A tyrosine ended the target's chain, its broad ring lying at one edge of a site built from helices and loops. The target was the glycerol uptake operon antiterminator regulatory protein of Ureibacillus, possibly a single domain of it, and the binder was an 87-residue miniprotein. All structures and effects described here came from computation, not experiment.

Target sequence: MKEKILRTLSECCIVKSIRDLDDLPLALNTSNEFIFLQTGSLSTVVEVTNAAKKHGKYVILHFDLIDGISKDVHGLQWLVENAKMDAISTTRTSLIRNIKSYGILAAQQMFLLDNHSITTGLNLVEKCKPDFMVVMPGLMPTVIEKITSSLKCPLIVGGLINEYSQAISALDAGATAVATSEKKLWEYDFKQQYAY

Starting binder: SDDDLTPEEKSMRRFAAWFLALRAGRKVKRLLRDGVVVSEEQKEEFRKILKELKKEVKRAEKDKPGDKSPEKILKATKKVLKKLFKN

Predicted structure:
Amino acid sequence: MKEKILRTLSECCIVKSIRDLDDLPLALNTSNEFIFLQTGSLSTVVEVTNAAKKHGKYVILHFDLIDGISKDVHGLQWLVENAKMDAISTTRTSLIRNIKSYGILAAQQMFLLDNHSITTGLNLVEKCKPDFMVVMPGLMPTVIEKITSSLKCPLIVGGLINEYSQAISALDAGATAVATSEKKLWEYDFKQQYAY
Amino acid sequence: SDDDLTPEEKSMRRFAAWFLALRAGRKVKRLLRDGVVVSEEQKEEFRKILKELKKEVKRAEKDKPGDKSPEKILKATKKVLKKLFKN
Repeated sequence: MKEKILRTLSECCIVKSIRDLDDLPLALNTSNEFIFLQTGSLSTVVEVTNAAKKHGKYVILHFDLIDGISKDVHGLQWLVENAKMDAISTTRTSLIRNIKSYGILAAQQMFLLDNHSITTGLNLVEKCKPDFMVVMPGLMPTVIEKITSSLKCPLIVGGLINEYSQAISALDAGATAVATSEKKLWEYDFKQQYAY
Repeated sequence: SDDDLTPEEKSMRRFAAWFLALRAGRKVKRLLRDGVVVSEEQKEEFRKILKELKKEVKRAEKDKPGDKSPEKILKATKKVLKKLFKN
């Protein structure tokens, strides 16, 4: 159910980003509920998503980085029919409505390059109405504060967050959760500090 | 009215109210943690409002869809937000 998944995402504080599949066994054996798959191919994605679901994890799959499938509605349809995921993230705004039509949570991802990128991102939310947003990089607390002041859905921030203080600064600025591939951050219990 | 909403629409309405409460609660917790610009009287006021918000959120987790829990959560959240802006 979408409500339960979104509540868990909003409380988890840390989302485990997987950029190298060799890290998946560790990610599956830590307690944080979410895995953000930012790698894969036609040949691996079905097995990887099946394994994550069997270990009781929620899976966010980043569509843009799956090698061997077309980056359009046809590749999306194949992915939905063959792999298991709770959410799909993409920078391709035109696909957000398609993802939602499958009953899958849709995340709009964007890269923050300048003040125009922030304005563009808020306009995208108004137009495509994603279930949550992913923004990168996550190292600018004042930018995070500006975005969250106008945003009504969860905001996941990631990119270059490698230290406890960086994760804390992002969460304090209003990020809903931090996506990181840094294993030491997977083992730290942020939930007690941010539980309410 | 709540009777005109699909089960999914009711569920997402509950999430929206809950999410705003979570964000407000985290802001209060950060303010209390950092000790910035609050007297002990103000800290106690924030603790009481936060406790009320937690009770409404916990009640909503037990309630069935279609009750007034989203409205109660939003009302408690509004009290928290008013206090934050005055501070």

The binder's first helix lay across the site, from the target's K2 and E3, past P154, to D172 and the terminal Y196. Each candidate carried substitutions in the binder and was compared with the incumbent, the best design up to that point.

The first candidate was F15→M/W18→Q. F15 had rested against the target's L6, R7 and P154, and W18 against its R7, S10 and E11. Predicted affinity decreased sharply. Methionine reached E3 and L6 but not P154, while glutamine held only R7, adding a hydrogen bond. That bond probably could not repay the loss of two aromatic surfaces.

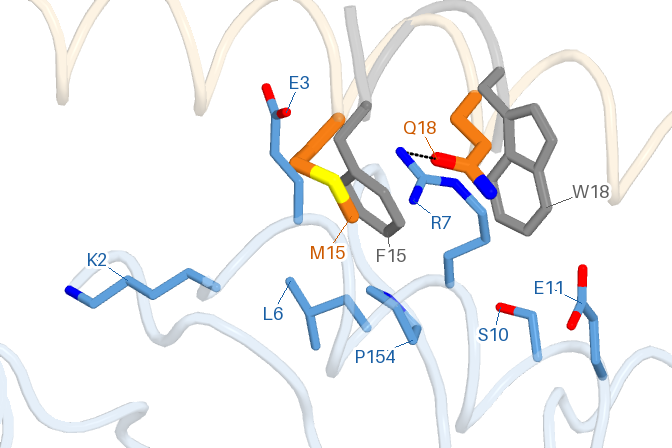
F15→M/W18→Q near the target's L6, R7, S10 and P154, with old side chains gray, new ones orange and target residues blue. Throughout, dashed lines are the polar contacts of just the one model drawn; a bond that most other predictions lack is treated as absent in the text.

F19→L/R23→K altered a ring lying among the target's S10, K152, C153, P154 and T176, and an arginine hydrogen-bonded to the backbone of its T148 and L151. The candidate ranked about level and was set aside. Leucine retained only C153 and P154, while lysine preserved the backbone bonds and added one to T148. Either both changes were mild or they offset each other.

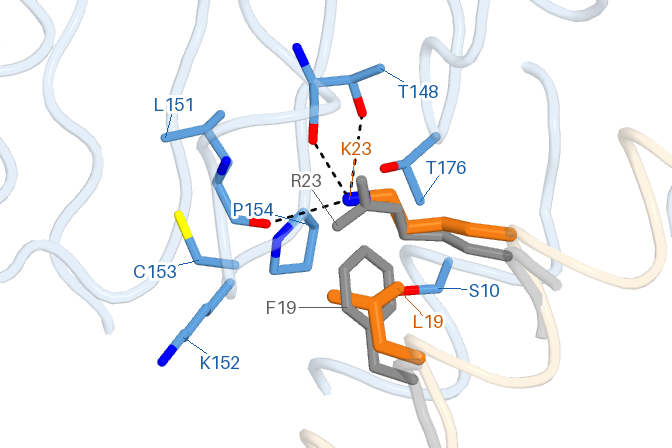
F19→L/R23→K beside the target's T148, L151, C153 and P154.

In R26→Y/R33→H, the first arginine had hydrogen-bonded to the target backbone at S10, T176 and Y194, and the second had formed a salt bridge with the target's D172. The modelled interface deteriorated severely, and the binder could not be placed reliably. Neither ring could plausibly reproduce arginine's reach, charge and multiple hydrogen-bond donors.

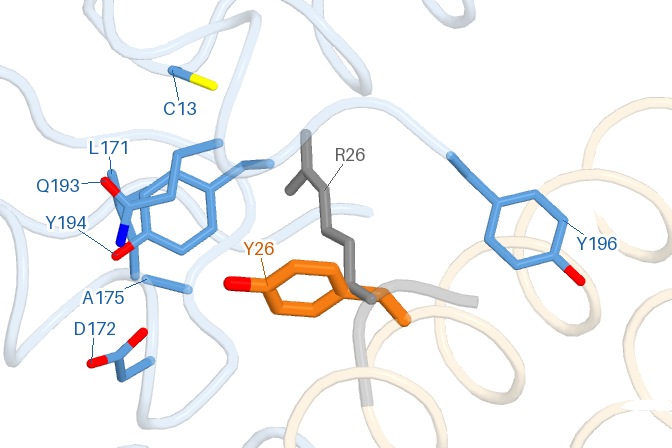
R26→Y with the target's C13, D172, A175 and Y194.

R14→T/E61→D removed a salt bridge to the target's E3 and shortened a second-helix residue that had no lasting target contact. Predicted affinity was essentially unchanged. Threonine only grazed E3 and R7, and aspartate stayed clear, suggesting that the bridge contributed little.

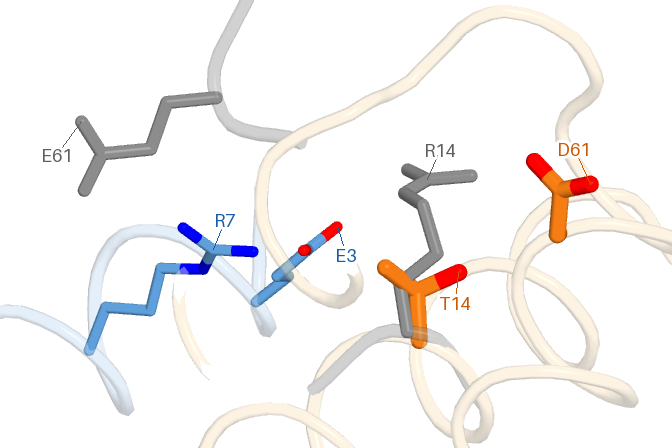
R14→T/E61→D, shown with the target's E3 and R7.

F19→M/K29→R exchanged the ring beside the target's P154 and a lysine hydrogen-bonded to the backbone of its A195. This pair was predicted to weaken binding. Methionine retained only C153, and arginine brushed Q193 and Y194 without the backbone bond. Either loss could have been responsible.

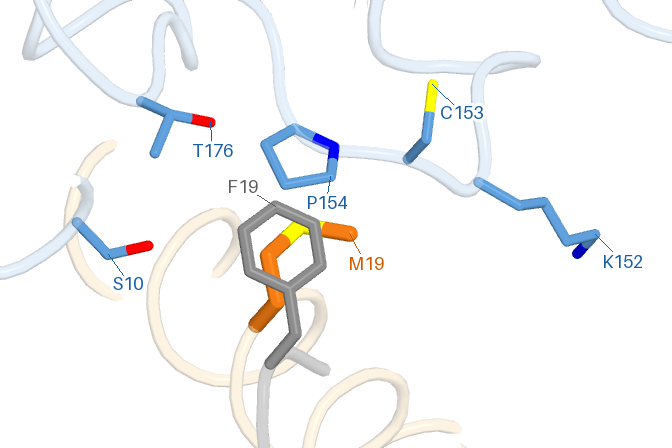
F19→M near the target's K152, C153 and P154.

With F15→G/R23→H, the binder gave up the ring against the target's L6, R7 and P154 and the arginine bonded to its T148 and L151. The result was far inferior by the score. Glycine scarcely met E3, histidine only skimmed T148 and G174, and the binder's S11 and M12 lost contacts too. Glycine probably left a cavity and may have loosened the helix, while histidine seemed too short for the backbone bonds.

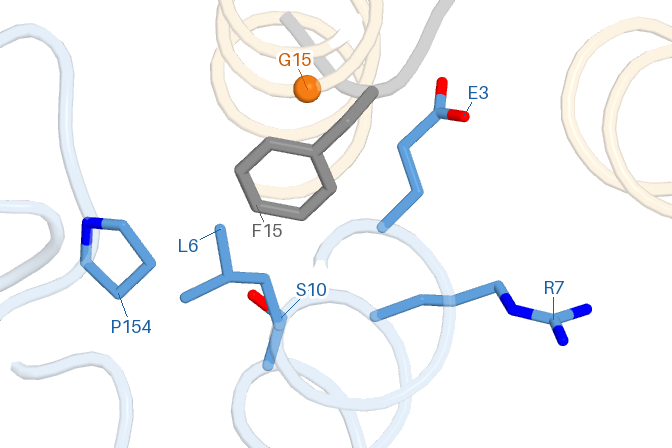
F15→G opposite the target's L6, R7 and P154.

R14→L/R30→E replaced the arginines paired with the target's E3 and D172; R30 had lain against D172 and bonded to its backbone. The ranking hardly moved. Leucine made no persistent contact, again suggesting that R14 was dispensable. Glutamate still lay against D172 despite their like charges, so position 30 apparently did not need a positive side chain.

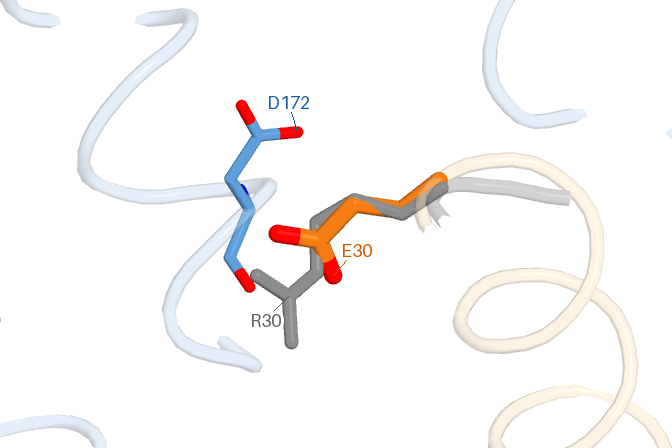
R30→E next to the target's D172.

F19→W/K29→L enlarged the ring at the target's K152–P154 loop and removed the lysine bonded to its A195. Predicted affinity fell steeply. Tryptophan kept the loop contacts but lost S10 and T176, and leucine leaned on Y196. The larger ring may have fitted poorly, although leucine's share could not be separated.

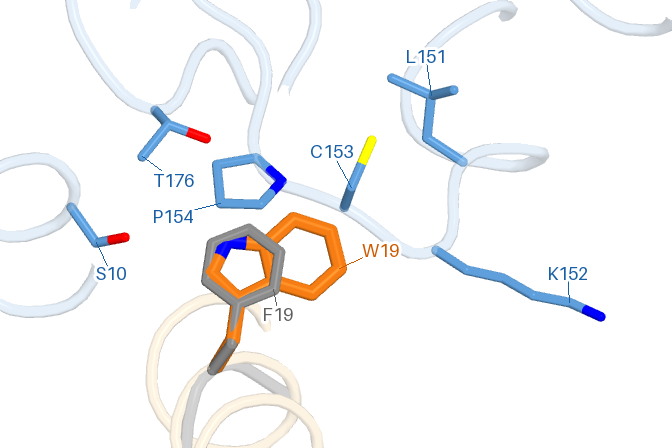
F19→W among the target's S10, K152, P154 and T176.

W18→Q/R26→V changed the ring covering the target's R7, S10 and E11 and the arginine bonded to its S10, T176 and Y194. The candidate ranked much worse, with no dependable placement of the binder. Valine's side chain could donate no hydrogen bonds. Since W18→Q had earlier left a recognizable complex, the loss of R26 was the likelier cause of the uncertain pose.

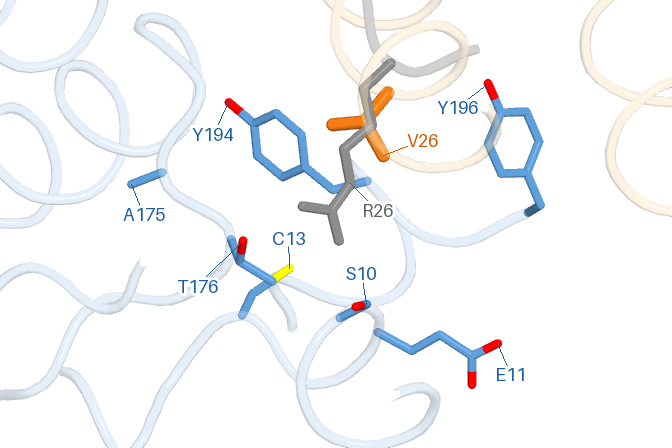
R26→V with the target's S10, T176 and Y194.

F15→Y/F19→I altered both phenylalanines touching the target's P154. The modelled interface deteriorated greatly. Tyrosine kept L6 and P154 but lost R7, isoleucine touched only P154, and the binder's W18 lost the target's E11. An added hydroxyl and a branched side chain may together have disturbed the fit of the aromatic cluster. The starting design remained the incumbent.

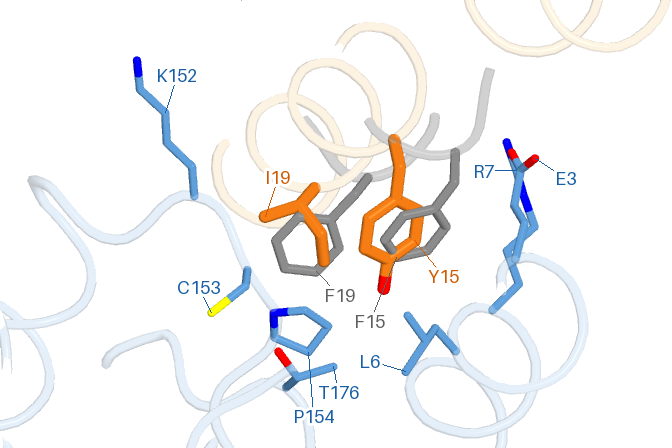
F15→Y/F19→I around the target's L6, R7 and P154.

K29→I/R30→M put nonpolar side chains in place of those bonded to the target backbone at A195 and D172. Predicted affinity increased, and this candidate became the incumbent. Isoleucine settled against Y194 and Y196, and methionine against D172. The binder's K27 gained a salt bridge to the target's E145 and its R33 a bond to the Q193 backbone, though R26 lost its bond to Y194. Nonpolar burial may have helped, but neither substitution could be credited alone.

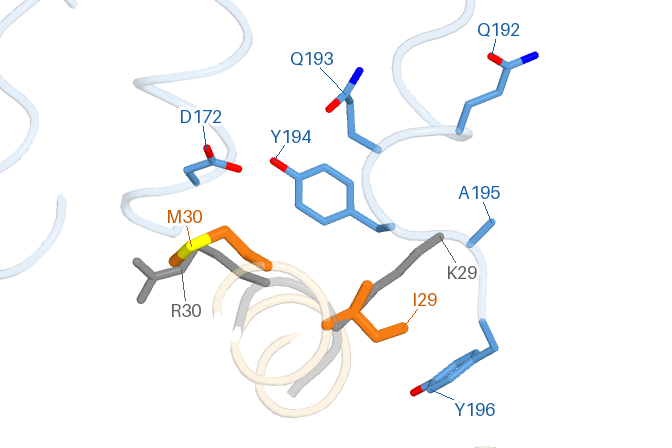
K29→I/R30→M beside the target's D172, Y194 and Y196.

On this new background, F19→L/S69→L changed the ring at the target's K152–P154 loop and a third-helix serine hydrogen-bonded to its R7. The candidate was predicted to weaken binding considerably. L19 again kept only C153 and P154, and L69 touched R7 without bonding. Because F19→L had been tolerated alongside R23→K, suspicion fell on the lost serine, though the background and partner substitution differed.

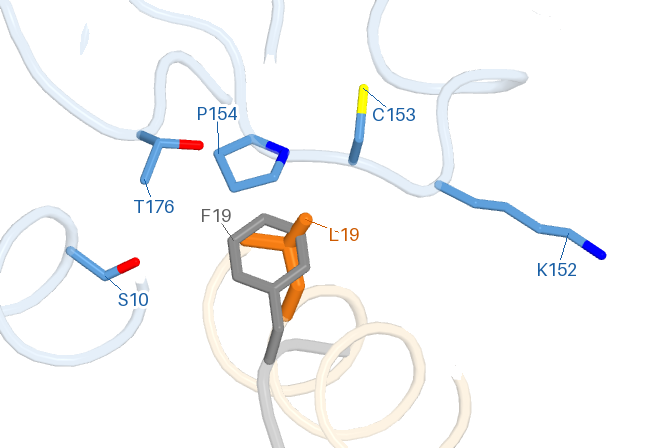
F19→L near the target's S10, C153, P154 and T176.

R26→Y/R33→K replaced one arginine bonded to the target backbone at S10 and T176 and another engaging its D172 and Q193. It proved far inferior by the score, and its pose was unresolved. Keeping a positive charge at 33 was therefore insufficient. Every replacement of R26 had left the pose uncertain, which pointed to that residue as an anchor.

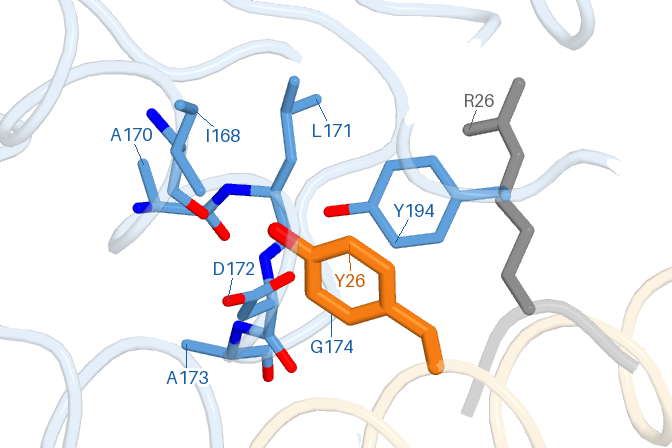
R26→Y laid onto the incumbent's pose, with the target's D172, G174 and Y194.

S11→K/I29→L involved a serine hydrogen-bonded to the target's E3 and the isoleucine against its Y194 and Y196. Predicted affinity decreased markedly. Lysine found no stable partner despite the nearby acid, leucine merely brushed A195, and the binder's M12, F15 and W18 each lost a contact. Changes at both ends of the contact surface may have unseated the helix.

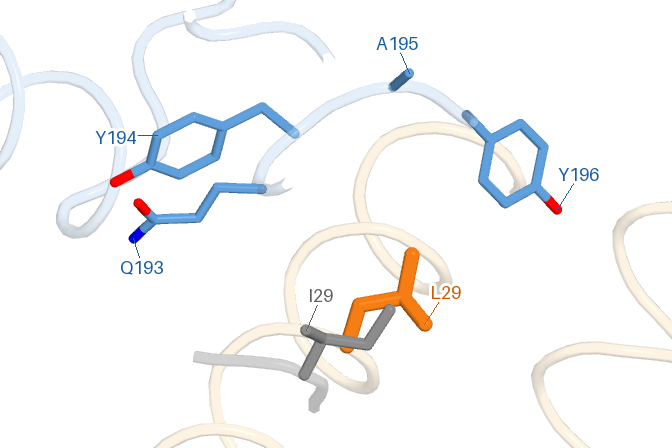
I29→L beside the target's Y194, A195 and Y196.

I29→R/V80→A altered that same isoleucine and a third-helix valine, both touching the target's Y196. The modelled interface improved, giving a new incumbent. Arginine lay against Y196 and restored the bond to the A195 backbone. Alanine left the interface, while the binder's L22 met Y196 and its G25 backbone bonded to it. The smaller residue may have let the tyrosine settle closer. Arginine at 29 had made neither of its new contacts when paired with F19→M, so its value probably depended on its surroundings.

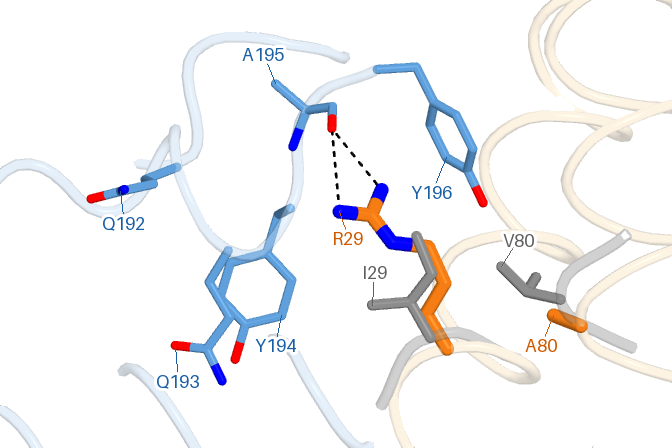
I29→R/V80→A around the target's Y194, A195 and Y196.

That candidate was the best overall. It differed from the start by K29→R/R30→M/V80→A, ranked far better, and had a confidently predicted interface.

Final binder: SDDDLTPEEKSMRRFAAWFLALRAGRKVRMLLRDGVVVSEEQKEEFRKILKELKKEVKRAEKDKPGDKSPEKILKATKKALKKLFKN

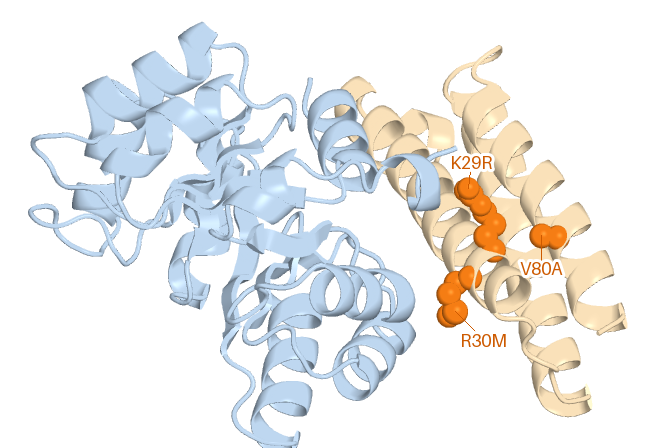
The final complex, with the target pale blue, the binder pale orange and side chains that differ from the start as orange spheres.

The predictions favored a binder with an aromatic core, F15, W18 and F19, covering the target's L6, R7, S10 and P154, and with long hydrogen-bond donors reaching the target's backbone. R26 appeared central, supported by arginine or possibly lysine at 23 and by R33 opposite the target's D172. Small polar residues at 11 and 69 suited the target's E3 and R7. The best arrangement around the target's Y196 combined binder R29 and A80, with L22, I73 and A76 against the tyrosine and M30 nearby on D172. Positions 14 and 61 appeared permissive.

The predictions argued against replacing R26, changing F15 or W18, or placing leucine at 29 or 69, and no alternative to F19 appeared in an improved design. Because substitutions always came in pairs, these preferences remained inferences about individual residues.